# Reading a nanobody interface one substitution at a time: a pyridoxamine 5'-phosphate oxidase domain protein from Paracoccaceae

The site studied here posed a mixed chemical problem. Part of it was greasy, with methionine, leucine and isoleucine side chains beside an exposed tyrosine. Part was polar, with threonine, glutamine and lysine on neighboring strands, and a loop rich in proline and glycine ran along one edge. A binder had to cover the oily part without leaving the polar groups unsatisfied. The target was a pyridoxamine 5'-phosphate oxidase putative domain-containing protein from Paracoccaceae, and the binder was a nanobody. All structures and outcomes below are computed predictions of interface quality, with no experiment behind them.

Target sequence: MPPSLVRFLSRPVMIILGSVDATARPEIARAVGASVDPQTGVIELVVSRWQWPATIANIGASGRIAATFSRPADYETYQIKGRATWREAGAADHEIARAYCRDMLAALMELGMAPGLIAHWQSDRDLVVISLTPDQVFIQTPGPMAGQRIGGTA

Starting nanobody: QVQLVESGGGLVQPGGSLRLSCAASGSISDFNLRGWYRQAPGKQRELVAHITDFGRTKYADSVKGRFTISRDNAKNTVYLQMNSLKPEDTAVYYCNEWSLGGLASGSNDFDEFSSWGQGTQVTVSS

Folding the sequences together gives this model.
Amino acid sequence: MPPSLVRFLSRPVMIILGSVDATARPEIARAVGASVDPQTGVIELVVSRWQWPATIANIGASGRIAATFSRPADYETYQIKGRATWREAGAADHEIARAYCRDMLAALMELGMAPGLIAHWQSDRDLVVISLTPDQVFIQTPGPMAGQRIGGTA
Amino acid sequence: QVQLVESGGGLVQPGGSLRLSCAASGSISDFNLRGWYRQAPGKQRELVAHITDFGRTKYADSVKGRFTISRDNAKNTVYLQMNSLKPEDTAVYYCNEWSLGGLASGSNDFDEFSSWGQGTQVTVSS
């Protein structure tokens, strides 16, 4: 995992998760926090199971997700796919989520977005932590490099 | 899916002006970036200008001060006002929408982030 990508993922970026159920029906969810282990490249994603129960069930069944990380100021964007498991959130994970939601709200308000548009995605009820082990990384920033694969090893 | 239709291209003399329009129809995502790219013969497609759904703009250095991007959300239309046109602005101009969160059916992948118009020719020639 390049150090610049680790720094990017550690900032308040928009986080969208994609998963499928056993019949290949897709589900979208949003994470409310992220952290990256720079040695292993494992990404931990804090997600409300109360708000996104189907996504958690899909991870249990398939063991895979796609996570898209986008900076709201300029839409610099990376998509990371890999194996996924989940666990219950502890106190430290709740603090990560609280800080993320505070910082994301501040960033989006600075960019002129109405606060009510964000509230739909920032539940802290029944938090779990998804551990994503990357096996594919794509640049999805708008422009000529969009869709290019970078690094294929987790 | 989003459909994008460009209009307003044409032939103009150096120093002249054109206004391009890009009307969008279909599904609109929560977070999107609309803009204009251009491609001259034998060159790579390049960003001209883009505008976020909250109005923040960015311009290529070659067009700063001459081109202005704007959007009318009620009409789902993005405009590019091109002033002080030069022969090097000659290209096919493509409208683009980049959006976050589109999923391909039957997949846990995000397969498509960009939608493109068919392009409109701008020719700056004496």

Residues are numbered sequentially along each chain, not by an antibody scheme. In the starting model, binder F31 and L33 (CDR1) and T52 and D53 (CDR2) gathered around target Y75, with D53 hydrogen-bonded to it. F54 (CDR2) covered target L111 and M113. From CDR3, W98 lay against target Y75, T77 and P142 and hydrogen-bonded to the backbone of Q140, while L100 and L103 reached the oily strand residues M14, I16, P26 and I28. Farther along the loop, D109 formed a salt bridge with target K81, and F113 rested against T68, Q79 and Q140. Each variant below was compared with the parent sequence, meaning the best design at that point.

Variant 1. Flagging F54I + R56W + D109Y: probably much looser than the parent sequence, by prediction. In the parent, F54 (CDR2) covered target L111 and M113, R56 (CDR2) only grazed A73 and L111, and D109 (CDR3) paired its negative charge with K81. The model gave no reliable placement for any of the three new side chains, so their contacts cannot be read. Tyrosine carries no charge to pair with lysine, so losing the salt bridge may have contributed, but the three substitutions were not separated. The starting sequence remained the parent.

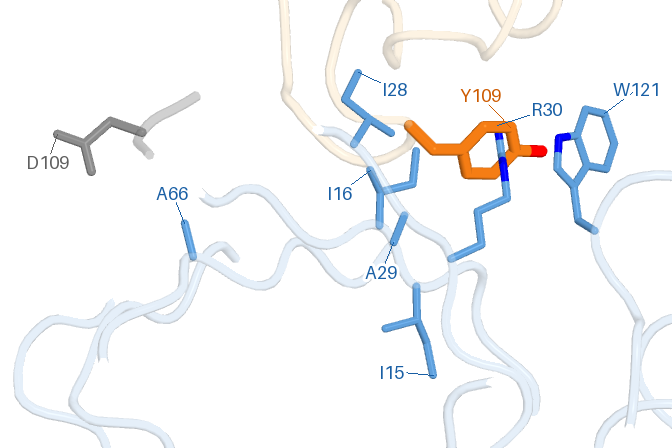
Close-up of D109Y laid onto the earlier design's pose, with the old side chain gray, the new one orange and target residues including I16, I28, A66 and W121 blue. Throughout, dashed lines are the polar contacts of just the one model drawn; a bond that most other predictions lack is treated as absent in the text.

Variant 2. In the S107V variant, the bond with the target was predicted to be stronger than in the parent sequence. S107 (CDR3) had lightly touched target S19, V20, A24 and P26; V107 settled against S19, R64 and I65. The pose shifted as well. Binder Y37 gained contact with P144, D109 a backbone hydrogen bond to K81, and D111 a hydrogen bond to Q79, while F110 lost its contact with G18 and its backbone hydrogen bond to Q79. A likely reason is that valine, larger and less polar than serine, suited a neighbor such as I65. S107V was carried forward into the new parent.

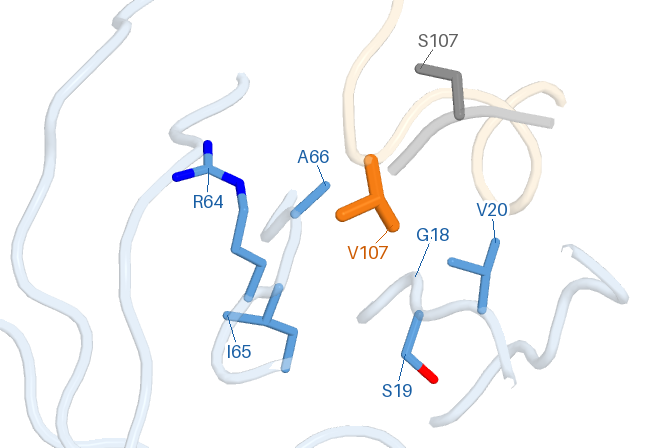
Close-up of S107V, with the old binder laid onto the new pose, beside target S19, V20, R64 and I65.

Variant 3. Evaluated R56Y + G102S + F113Y. This binder was predicted to bind far more weakly than the parent sequence. At position 56 (CDR2), contact moved from target L111 to A73. Position 102 (CDR3) had no steady target contact before or after. At position 113 (CDR3), phenylalanine had lain against T68, Q79 and Q140; tyrosine hydrogen-bonded to Q140 and touched A146, but left T68 and Q79. Y37, D109 and D111 also lost the contacts gained with S107V. Those losses may account for the drop, though the model does not say which substitution caused them. The parent was unchanged.

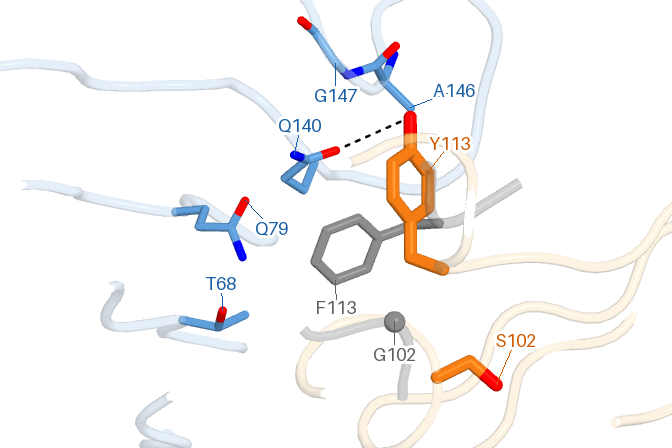
Close-up of F113Y and G102S near target T68, Q79, Q140 and A146.

Variant 4. The binder bearing F113Y alone was predicted to underperform the parent sequence. Y113 hydrogen-bonded to target T68 and Q79 and still rested against Q79 and Q140. Elsewhere, V107 lost R64, D109 lost its backbone hydrogen bond to K81, and D111 lost its hydrogen bond to Q79. The new polar contacts apparently did not repay those losses. The drop was smaller than in the previous variant, where the same substitution had company. The parent again stood.

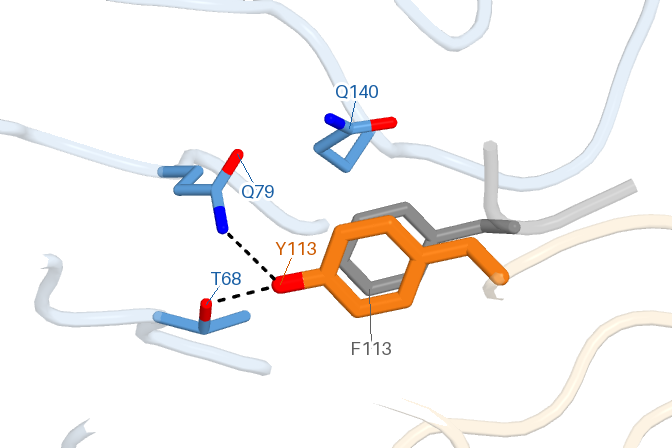
Close-up of F113Y beside target T68, Q79 and Q140.

Variant 5. Binder with R56Y + V107S + F113Y: a far weaker predicted hit than the parent sequence. S107 gave up target S19, R64 and I65 and merely brushed K81. Y56 touched A73 and L111, and Y113 kept only Q140, with a hydrogen bond. The pose shifted: F31 moved from Y75 to R30, F54 reached L108, L103 gained a backbone hydrogen bond to Q79, and Y37 lost G143 and P144. Returning to the smaller, polar serine probably cost nonpolar contact, but its share of the result cannot be isolated. Nothing was carried forward.

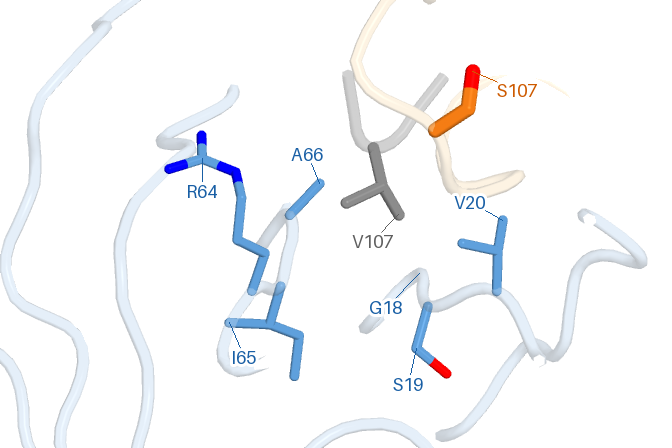
Close-up of V107S near target S19, V20, R64 and I65.

Variant 6. Flagging F31W: probably much looser than the parent sequence, as modelled. F31 (CDR1) had sat among target M14, Y75, M113 and W121. W31 held on to the two methionines but lost both aromatic neighbors, and nearby D53 lost its hydrogen bond to Y75. Tryptophan is also aromatic, so its extra bulk is the more likely problem. F31 stayed in the parent.

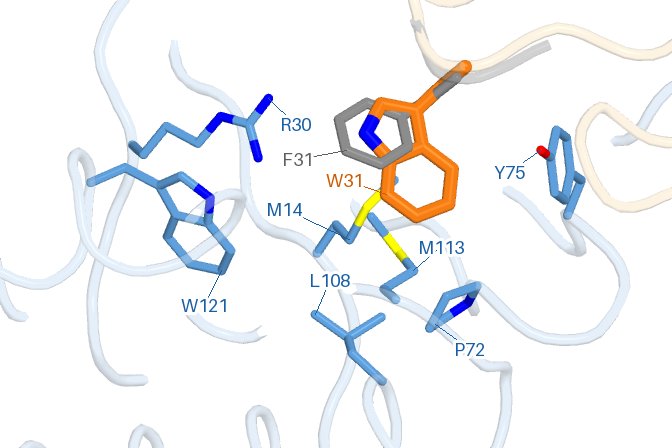
Close-up of F31W with target M14, Y75, M113 and W121.

Variant 7. In the L33E variant, the bond with the target was predicted to be far weaker than in the parent sequence. L33 (CDR1) had rested against target Y75 and P142, and the model gave no dependable position for the glutamate. A plausible reason is that a negative charge was a poor replacement for a nonpolar side chain against a proline and an aromatic ring. L33 was retained.

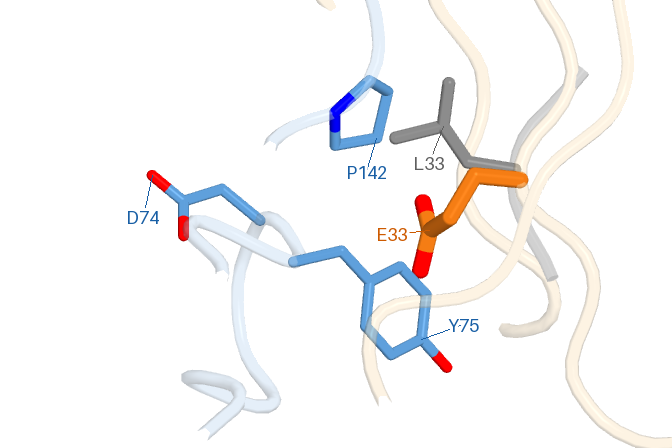
Close-up of L33E laid onto the earlier design's pose, near target D74, Y75 and P142.

Variant 8. Evaluated A104P + V107S + F113I. This binder was predicted to bind more weakly than the parent sequence. P104 (CDR3) settled on target P26, where A104 had only skimmed G18, S19, P26 and I28. S107 was left with a glancing touch on V20, and I113 kept Q140 but lost T68 and Q79. L100 gained T68, while R56 lost L111. The smaller contact areas at 107 and 113 may have outweighed the gains, but the substitutions were tested only together. The parent did not change.

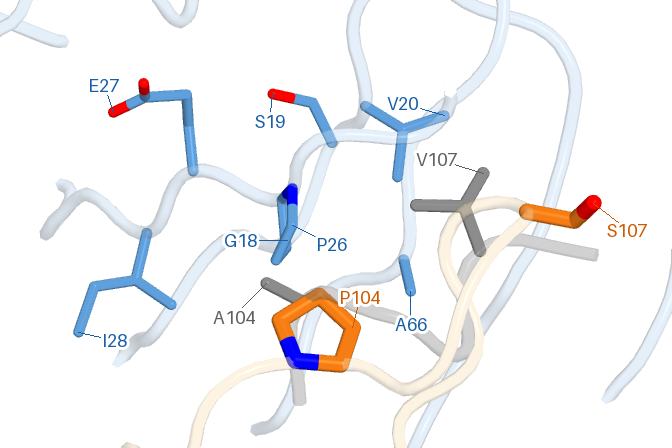
Close-up of V107S and A104P near target S19, V20, P26 and I28.

Variant 9. The binder bearing L33G + D53Y + A104R was predicted to underperform the parent sequence by a wide margin. In the parent, L33 touched target Y75 and P142, D53 hydrogen-bonded to Y75, and A104 lightly met G18, S19, P26 and I28. None of the replacements had a trustworthy placement. Glycine has no side chain with which to replace leucine's nonpolar contact, which may have hurt, but the other two changes are equally open to blame. All three were dropped.

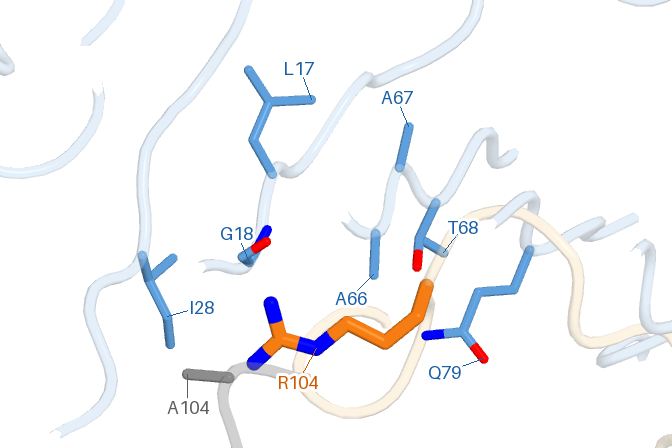
Close-up of A104R laid onto the earlier design's pose, near target G18, I28, A66 and Q79.

Variant 10. Binder with L100P: a predicted hit comparable to the parent sequence. L100 (CDR3) had touched target M14, I16 and S70; P100 kept I16 and S70 and exchanged M14 for Y75. F31 gained L108, N32 a backbone hydrogen bond to Y75, and V107 contact with V20, while Y37 lost G143 and P144 and R56 lost L111. Proline is also nonpolar, which may be why the exchange came out roughly even. With no predicted gain, L100 was kept.

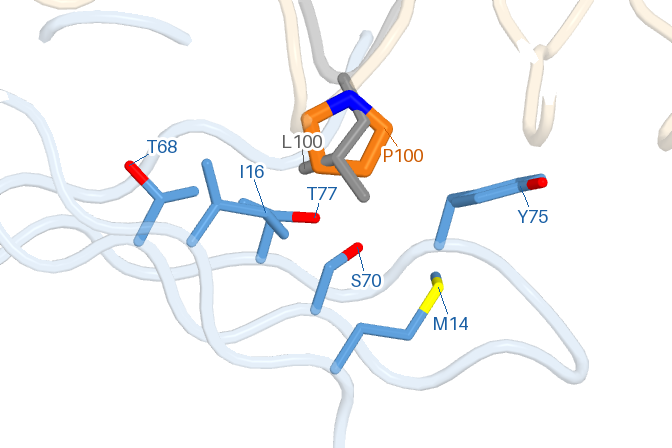
Close-up of L100P among target M14, I16, S70 and Y75.

Variant 11. Flagging F31V + W98Y + L103I: probably much looser than the parent sequence, by prediction. V31 kept target M14 and W121 but lost Y75 and M113. Y98 (CDR3) kept Y75, P142 and the hydrogen bond to the backbone of Q140, but lost T77. I103 lost L103's contact with I16 and found no steady partner. Y37 also lost G143 and P144. Two aromatic side chains had been replaced by smaller ones, and the lost surface probably mattered, though no single substitution can be held responsible. The parent stood.

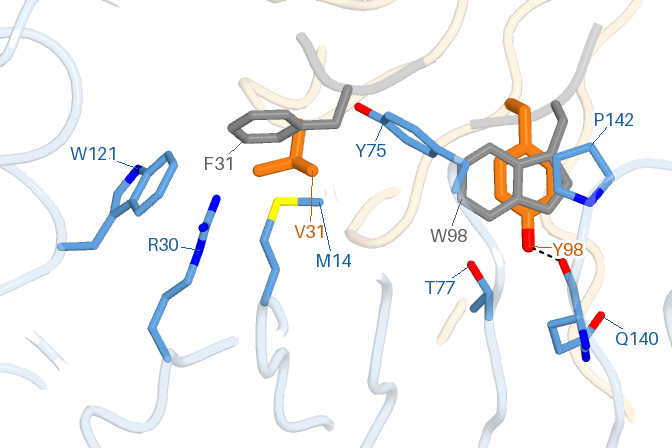
Close-up of W98Y and F31V near target M14, Y75, T77 and Q140.

Variant 12. In the L33A + G101L + F113Y variant, the bond with the target was predicted to be stronger than in the parent sequence. A33 kept target P142 but gave up Y75, L101 (CDR3) lightly touched I16 and I28, and Y113 hydrogen-bonded to Q140. The pose shifted: Y37 hydrogen-bonded to the backbone of G143, L47 reached P144 and H50 reached P142, while R56 lost L111 and V107 lost R64. F113Y alone had been unfavorable, so its effect seems to depend on its surroundings; which partner mattered is unknown. All three substitutions joined S107V in the new parent.

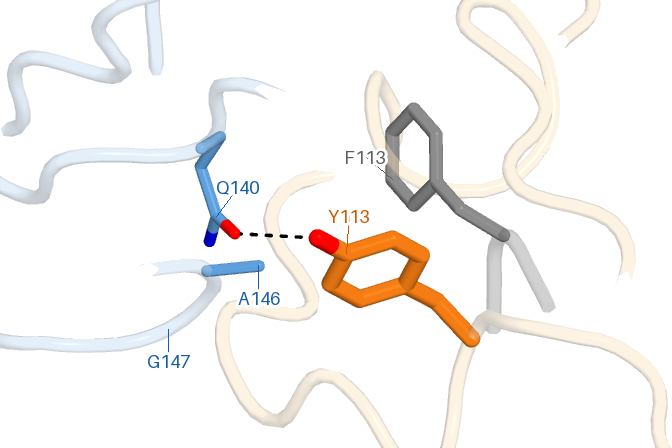
Close-up of F113Y, with the old binder laid onto the new pose, near target Q140, A146 and G147.

Variant 13. Evaluated D53I. This binder was predicted to bind far more weakly than the parent sequence. D53 had hydrogen-bonded to target Y75, whereas I53 only skimmed it. N32 gained a backbone hydrogen bond to Y75 and A33 gained contact with it, while N108 lost contact with K81. Isoleucine's side chain cannot form hydrogen bonds, which probably explains much of the loss. D53 was retained.

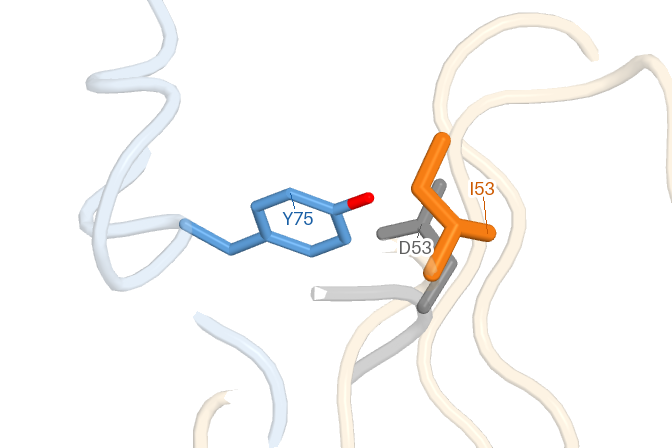
Close-up of D53I beside target Y75.

Variant 14. The binder bearing G106F was predicted to underperform the parent sequence. The backbone of residue 106 (CDR3) kept its hydrogen bond to target K81, and V107 gained G18, S19 and V20. However, L103 lost T68, and N108 lost both its hydrogen bond to K81 and its contact there. The bulky phenylalanine may have disturbed its neighbors. G106 stayed.

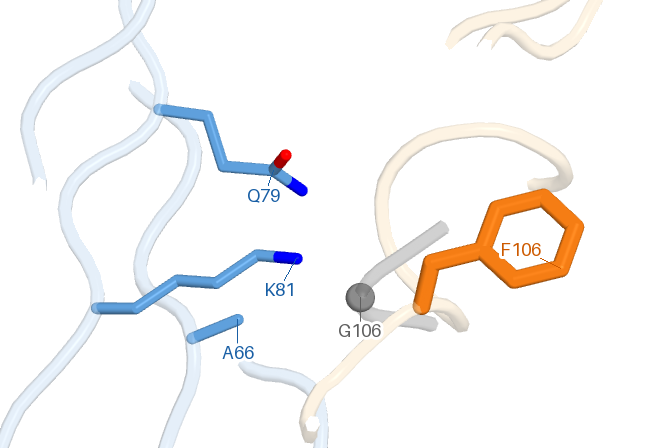
Close-up of G106F near target A66, Q79 and K81.

Variant 15. Binder with D30G + R56Y + G102S: a stronger predicted hit than the parent sequence. Y56 settled against target D74, where R56 had only grazed A73 and L111. Positions 30 (CDR1) and 102 had no steady target contact before or after, and N108 lost contact with K81. The contacts therefore explain little of the gain, and the three substitutions cannot be ranked. R56Y and G102S had also appeared in a much weaker variant, but on a different parent and alongside F113Y. All three changes were carried forward.

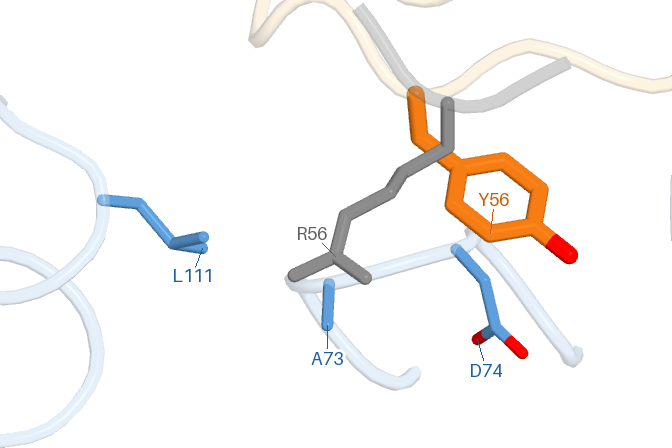
Close-up of R56Y near target A73, D74 and L111.

This last variant was the overall best, predicted to be far better than the starting nanobody. It carried D30G, L33A, R56Y, G101L, G102S, S107V and F113Y.

Final nanobody: QVQLVESGGGLVQPGGSLRLSCAASGSISGFNARGWYRQAPGKQRELVAHITDFGYTKYADSVKGRFTISRDNAKNTVYLQMNSLKPEDTAVYYCNEWSLLSLASGVNDFDEYSSWGQGTQVTVSS

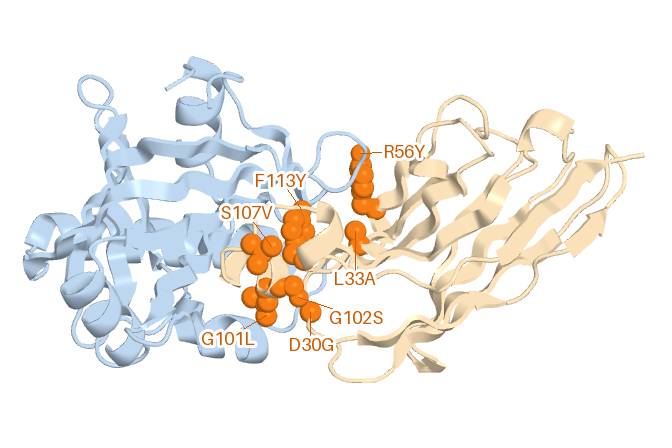
The whole final complex, with the target pale blue, the binder pale orange and the side chains that differ from the start shown as orange spheres.

Taken together, the predictions favored a binder that met the oily part of this target with fitted nonpolar side chains and its polar part with hydrogen bonds. Around target M14, Y75 and M113, they favored phenylalanine at 31: tryptophan alone was much worse, and valine failed in company. D53 was worth keeping for its hydrogen bond to Y75, since isoleucine alone was much worse. Position 33 called for an uncharged side chain. Glutamate alone was strongly unfavorable, while alanine was accepted as part of a successful combination.

In CDR3, W98 bridged Y75, T77, P142 and the backbone of Q140, and its one replacement, tyrosine, came in a much weaker combination. Position 100 needed something nonpolar near I16 and S70, and leucine and proline scored about alike. Valine was better than serine at 107 when tested alone, although the final model no longer showed a clear contact there. Glycine suited 106, where the backbone reached K81 and phenylalanine was unfavorable. Nearby, N108 hydrogen-bonded to K81 and, through its backbone, to Q140.

Other lessons are less certain. Tyrosine at 113 hydrogen-bonded to Q140 in the final model, yet it was unfavorable alone in an earlier parent. Tyrosine at 56 accompanied both losses and a gain, so neither should be judged apart from its background. The predictions advise against charge at 33, extra bulk at 31 or 106, and loss of the hydrogen-bonding side chain at 53.